# Substitutions in a minibinder against a bacterial GGDEF domain-containing protein

The target is a bacterial GGDEF domain-containing protein.

Target sequence: MLRETVSKIFGLQREIKDLRTKVEELSWDEPFGMWTRGAFLQFCRVMPRGIKTVAFIDFDDIHSLNERYGYSEVNRRVRSTFSIPFRRSDLIARWFSGDEIVILLDCDREGAELKIAQLHESARRHRLTFTYEIGEWDVGRQSILKVMENLSVKTSRKKTSSRNR

Starting minibinder: MSASELFEASESLLSGDEEPTVDNLERLEEALKRSDEEEESGVSSPEERPAYQEAAFVANALLEALQ

All structures and effects on binding described here are computed, not measured.

## 1. S35G and E54F

The calculation disfavors S35G with E54F, so the starting sequence remains the working design. G35, in binder helix 2, loses a backbone hydrogen bond to target R88. F54, in helix 3, keeps target V23 and adds L26, but the wider contact brings the pair no net benefit.

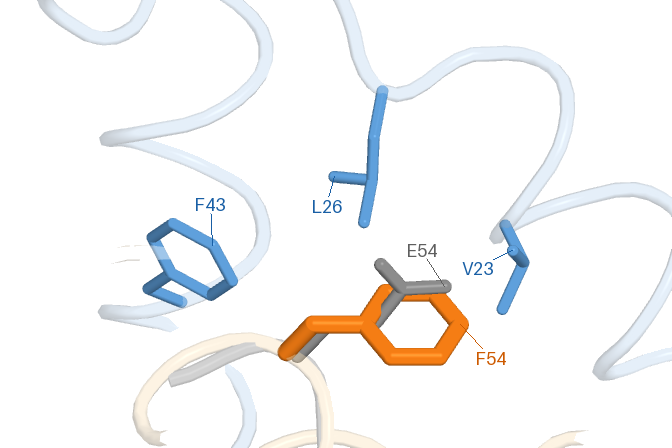
E54F beside target V23, L26 and F43, with the old side chain gray, the new one orange and target residues blue. In every panel, a dashed line is a polar contact in that particular model; the discussion ignores those that don't recur across predictions.

## 2. E39D and P50R

E39D with P50R is favored, and both are carried forward. The shorter D39 in helix 2 forms a salt bridge with target R88 and no longer sits close to the like-charged D90. Binder R50 retains proline's contacts with target W28 and W35 and pairs with E30. Better charge matching at either position may explain the gain.

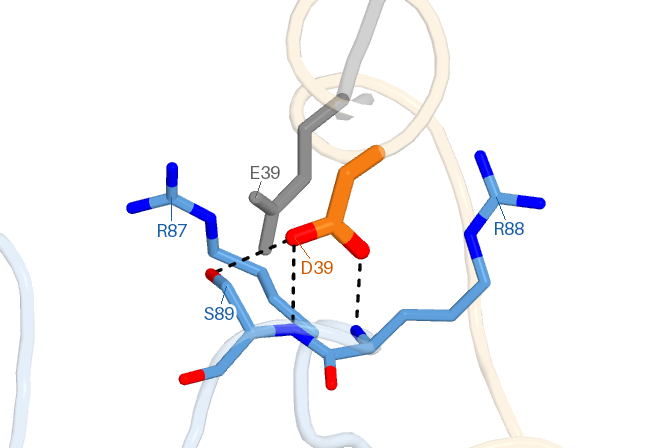
E39D with target R87, R88 and S89.

## 3. D23E

D23E is favored and joins the working design. Neither acid at this helix 2 position makes lasting contact with the target. Binder P20 loses target L12 and I16, and binder R50 loses its salt bridge, so the contacts do not explain the improvement.

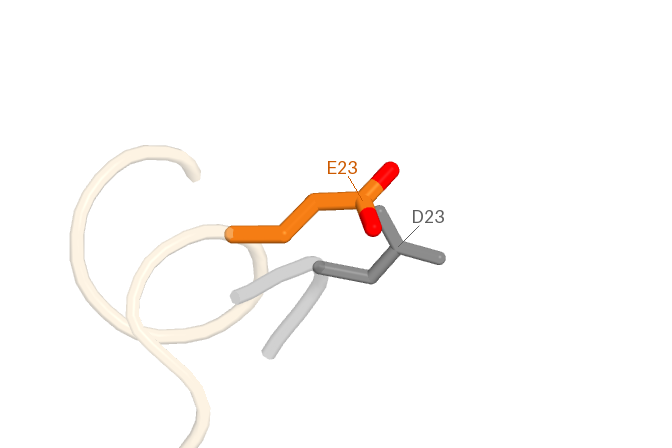
D23E, with the old binder overlaid on the new pose and no target residue near enough to draw.

## 4. D17E and N60Y

D17E with N60Y leaves the prediction essentially unchanged, and neither is kept. Binder loop position 17 has no stable partner with either side chain. Y60, in helix 3, meets the same target residues as asparagine, V46 and P48.

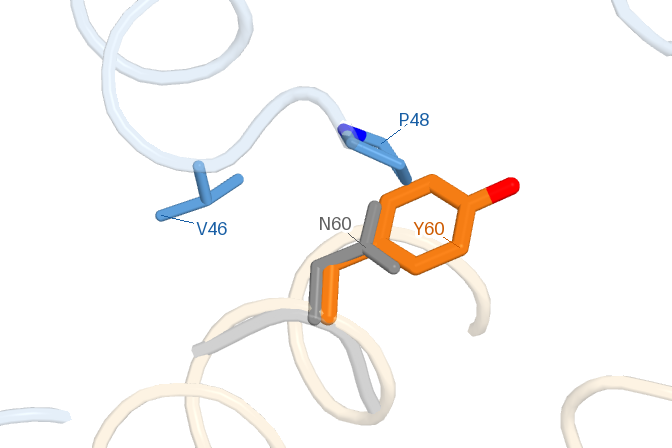
N60Y with target V46 and P48.

## 5. A3P, S15P and R50Y

The candidate carrying A3P, S15P and R50Y is strongly disfavored and is dropped. It cannot be placed reliably on the target. The prolines may disrupt binder helix 1, while R50Y replaces a side chain lying against target W28 and W35. These effects cannot be separated.

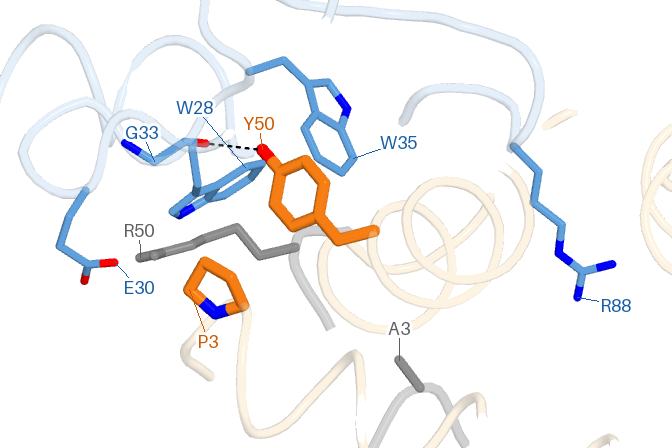
R50Y and A3P with target W28, E30, G33, W35 and R88.

## 6. L14F, Y52H, E54Q and V58I

Together, L14F, Y52H, E54Q and V58I are strongly disfavored, and the working design stands. Binder F14 adds target I16, binder I58 settles against target V23, and binder Q54 keeps target W35. However, H52 loses target S89, and binder S35 and D36 lose polar bonds to the target's R87–S89 loop. Those losses may outweigh the added hydrophobic contact.

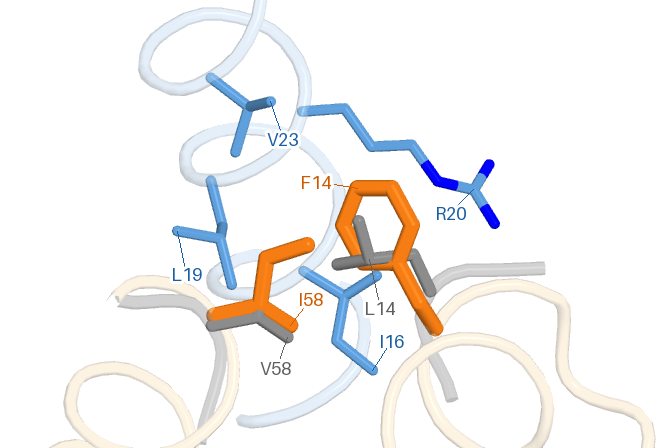
L14F and V58I with target I16, L19, R20 and V23.

## 7. N60Y

N60Y alone is neutral in the calculation and is not adopted. The ring again rests on target V46 and P48, suggesting that extra bulk here offers little by itself.

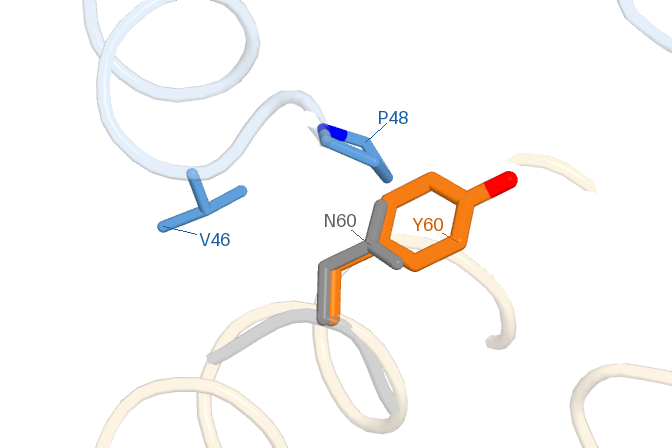
N60Y beside target V46 and P48.

## 8. E40A, V43N, N60Y and E64I

The calculation favors E40A, V43N, N60Y and E64I together, and all are retained. Binder E64 only grazes target R45 and V46, whereas I64 sits against V46, as Y60 does. In the binder loop, A40 brushes target R87 and N43 has no steady partner. Isoleucine plausibly suits the nonpolar valine, although its contribution is not isolated.

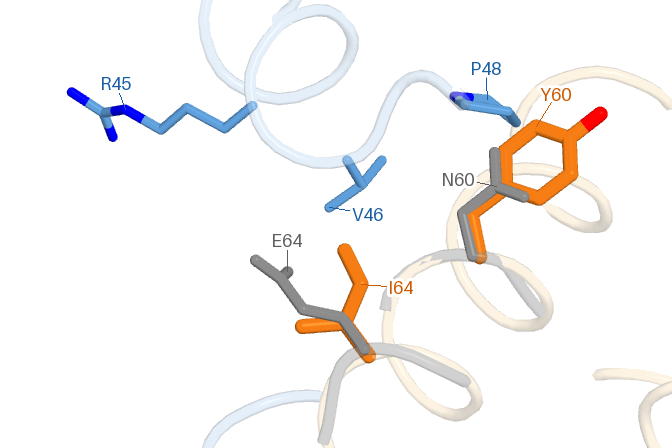
N60Y and E64I with target R45, V46 and P48.

## 9. R50Y, F57A and I64L

R50Y, F57A and I64L are strongly disfavored as a set and are discarded. No dependable complex is predicted. Binder F57 normally contacts target L19, K22, V23, L26, Q42, F43 and V46, a largely hydrophobic pocket that alanine cannot fill. That loss is a likely cause, though R50Y also appears in candidate 5.

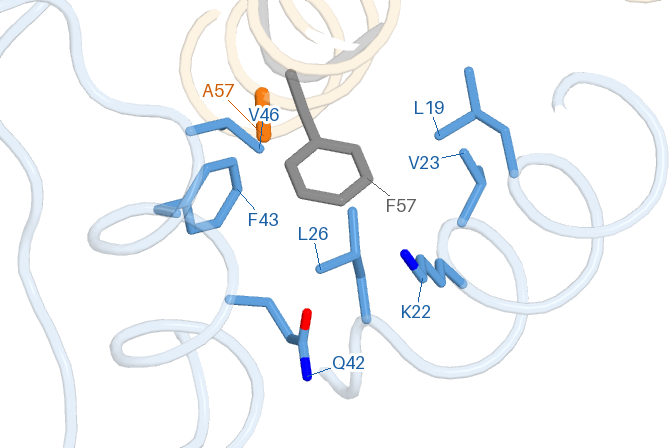
F57A overlaid on the earlier pose, among target L19, K22, V23, L26, Q42, F43 and V46.

## 10. Y52E

Y52E alone is strongly disfavored, so tyrosine stays. This helix 3 position keeps target R88 but loses S89, and binder D36 loses its bonds to target R87 and S89. A new salt bridge from binder E47 to target R79 does not compensate. Although an acid might seem suited to an arginine-bearing loop, the ring appears more useful.

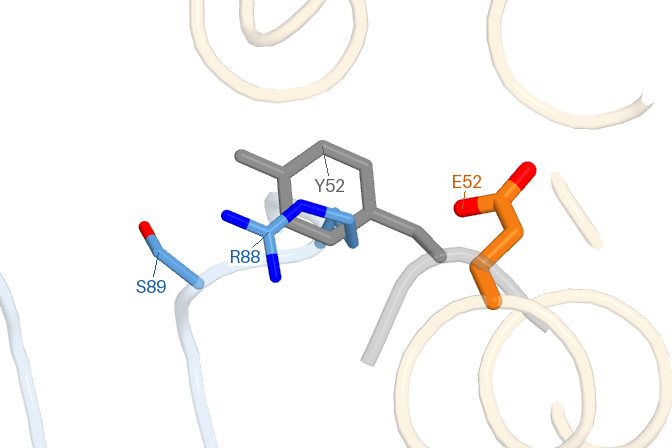
Y52E with target R88 and S89.

## 11. P46I, A59V and A65L

P46I, A59V and A65L, all in helix 3, are favored and enter the working design. I46 turns a glancing contact with target W28 into a fuller one, as suits a branched hydrophobic side chain beside an indole ring. Binder L65 keeps target E15, and binder V59 has no persistent target contact. The tryptophan contact may contribute, as may a restored hydrogen bond from binder D39 to the target R88 backbone.

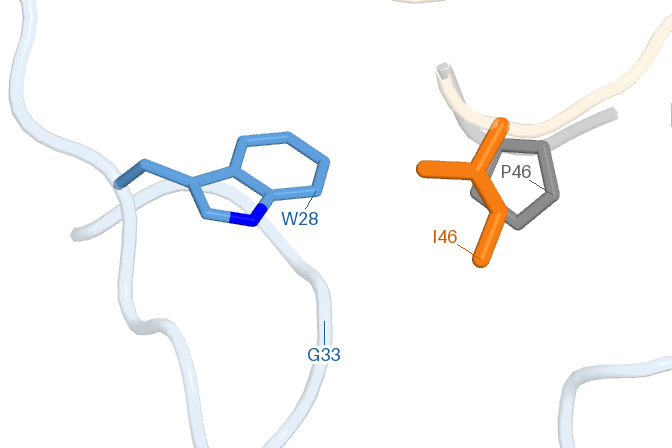
P46I with target W28 and G33.

## 12. L62I

L62I makes no appreciable difference, and leucine is kept. Isoleucine holds target L19 and adds I16. Binder E11 gains a salt bridge to target R20 while binder L14 loses its backbone hydrogen bond there, so the changes may cancel.

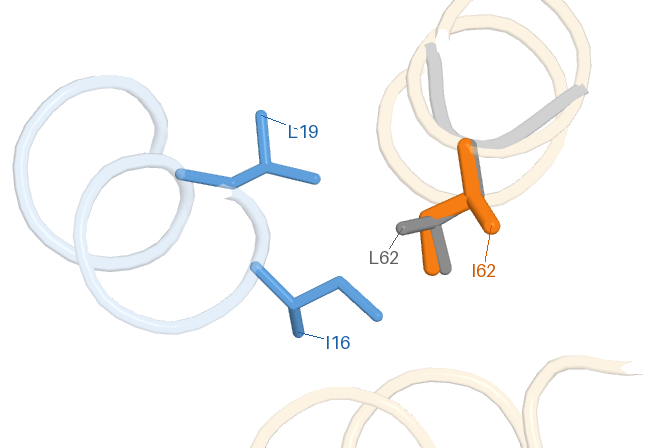
L62I with target I16 and L19.

## 13. L14F, S35E and L65K

The calculation strongly disfavors L14F with S35E and L65K, and none is kept. F14, in helix 1, contacts target I16 and R20 but gives up L19 and the backbone hydrogen bond to R20. Binder E35 replaces a hydrogen bond to target R88 with a salt bridge, while K65 touches target E15 without forming one. L14F, shared with candidate 6, is suspect but never tested alone.

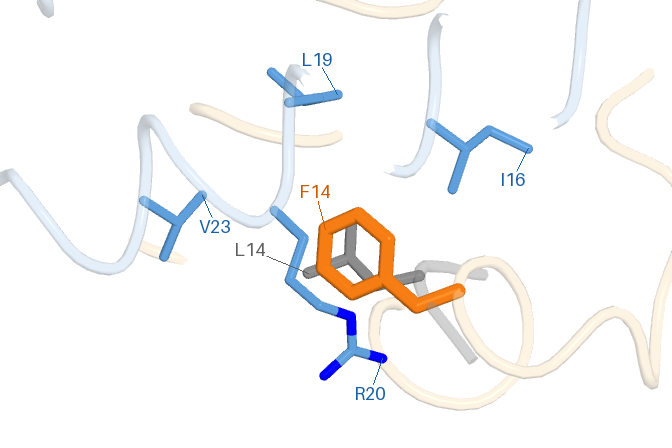
L14F with target I16, L19, R20 and V23.

## 14. Y52K and L65Y

Y52K with L65Y is strongly disfavored and is set aside. Binder Y65 gains hydrogen bonds to the backbone of target G11 and L12. K52, however, brings positive charge beside target R88 and loses S89, and binder D36 again loses its salt bridge to target R87. The resemblance to Y52E points to the missing ring more than to charge.

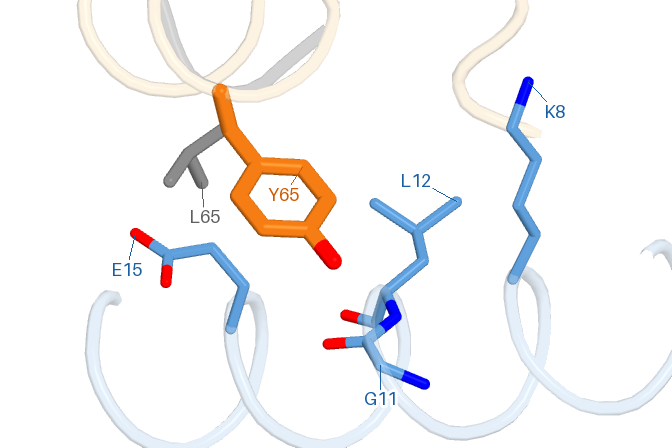
L65Y with target K8, G11, L12 and E15.

## 15. A3S, Y52F and L65R

A3S, Y52F and L65R together are neither favored nor disfavored, leaving the working design unchanged. Binder S3 still only skims target R88, and R65 keeps target E15. Unlike histidine, glutamate or lysine, F52 preserves contact with both target R88 and S89. This suggests that the six-membered ring matters more than the hydroxyl.

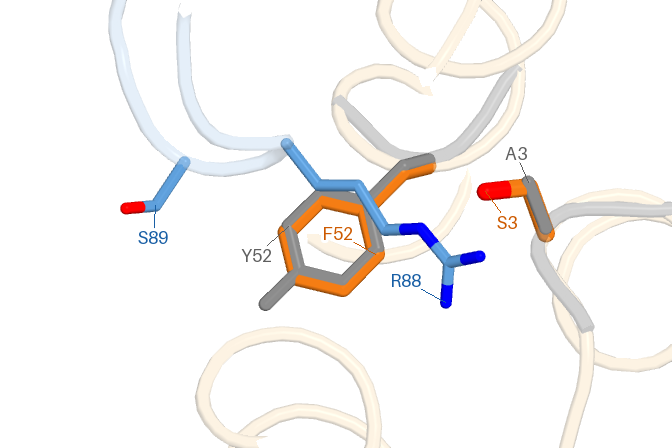
Y52F and A3S with target R88 and S89.

## 16. D36F, R49Y, Q53L and F57G

Combining D36F, R49Y, Q53L and F57G is strongly disfavored, and the candidate is dropped. Its position on the target is uncertain. Leucine cannot reproduce the hydrogen bonds from binder Q53 to target W35 and the backbone of R88 and D90. Binder F36 cannot form a salt bridge with target R87, and G57 leaves no side chain for the hydrophobic pocket. Any of these losses could contribute.

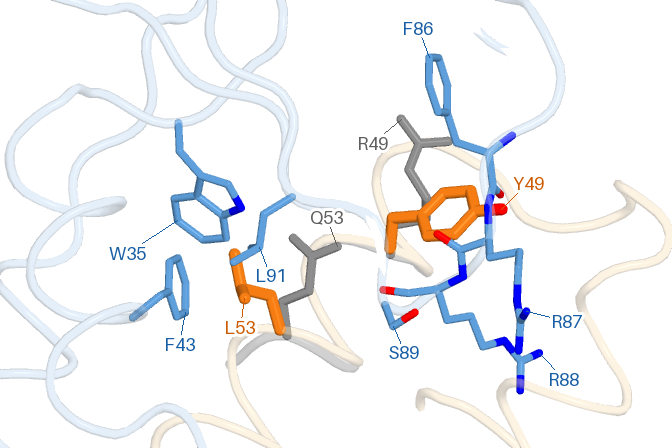
Q53L and R49Y overlaid on the earlier pose, with target W35, F43, F86–S89 and L91.

## 17. S2W, S35W, R49Y and I64E

S2W, S35W, R49Y and I64E are jointly disfavored and are not retained. Both tryptophans engage target R88. Binder Y49 leaves target F86, reaches W28 and W35, and bonds to the backbone of D90 and I92. Meanwhile, binder Q53 loses its hydrogen bond to target W35, and E64 trades target V46 for a salt bridge with R45. The new contacts may displace more valuable ones.

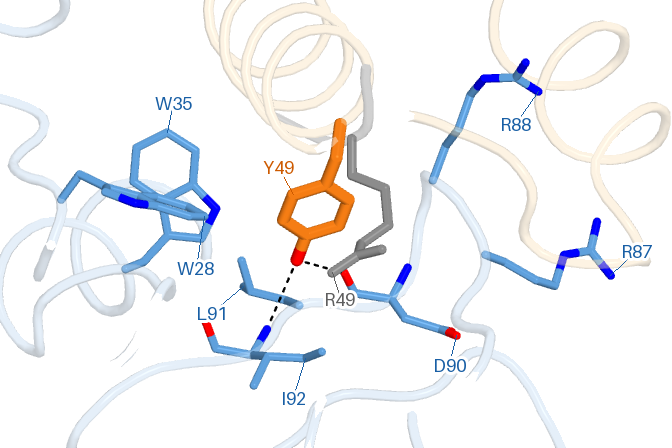
R49Y with target W28, W35, R87, R88, D90, L91 and I92.

## 18. S44Y, R50L and Y60M

The calculation strongly disfavors S44Y with R50L and Y60M, so the working design stands. No trustworthy binding arrangement emerges. The substitutions put at risk the hydrogen bond from binder S44 to target R88, along with contacts to target W28, W35, V46 and P48. Every candidate replacing binder R50 fares this way, but each carries other changes, and the starting design accommodates proline there.

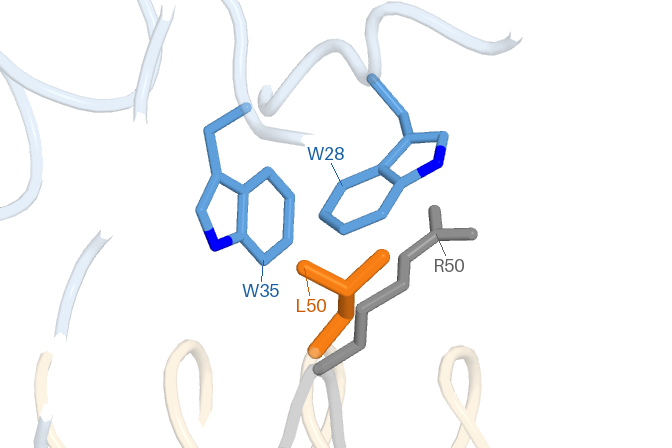
R50L overlaid on the earlier pose, with target W28 and W35.

## 19. A61S

A61S is effectively neutral and is not adopted. Serine, like alanine, lies against target L19, suggesting that this helix 3 position tolerates a small polar side chain.

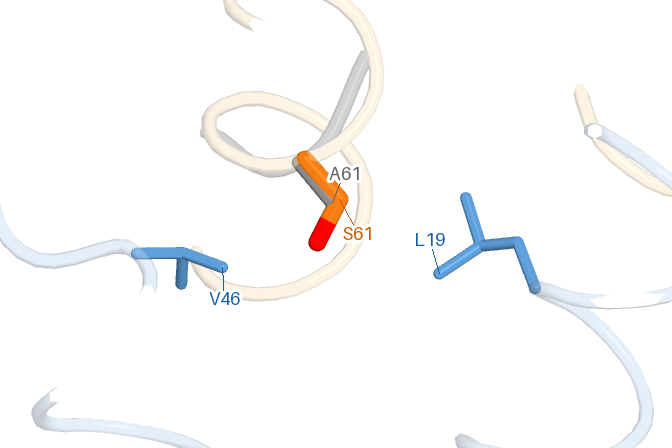
A61S with target L19 and V46.

## Final design and predicted preferences

Candidate 11 is the best overall, strongly favored over the start and with a confidently predicted interface. It carries D23E, E39D, E40A, V43N, P46I, P50R, A59V, N60Y, E64I and A65L.

Final sequence: MSASELFEASESLLSGDEEPTVENLERLEEALKRSDEEDASGNSSIEERRAYQEAAFVVYALLILLQ

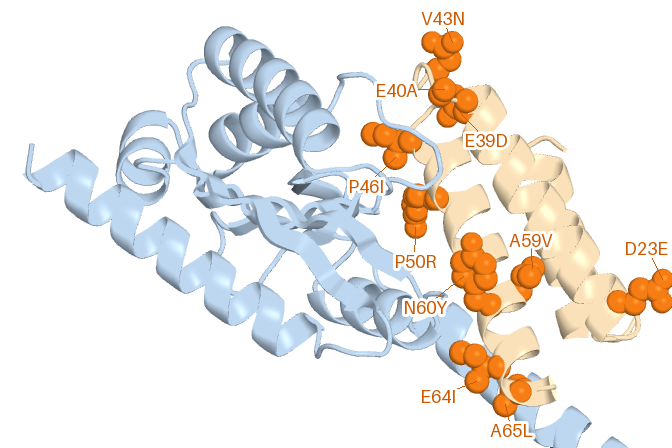
The final complex, with the target pale blue, the binder pale orange and side chains that differ from the start as orange spheres.

The predictions favor a binder whose helix 3 presents a hydrophobic face to the target helices. Aromatic F57 occupies the central pocket, flanked by a small residue at 61 and aliphatic residues at 62 and 64, with L14 from helix 1 also covering target L19. Binder I46 and R50 supply side-chain surface against the target's tryptophans.

At the target's R87–D90 loop, the favored binder has aspartates at 36 and 39 for salt bridges, serines at 35 and 44 and glutamine at 53 for hydrogen bonds, and tyrosine or phenylalanine at 52. The clearest thing to avoid is a charged residue at 52. Evidence from combined substitutions also argues against shrinking F57, replacing R50 or Q53, enlarging L14 or putting prolines in helix 1. Added contacts elsewhere are not favored when they cost the binder its hold on target R87 and S89.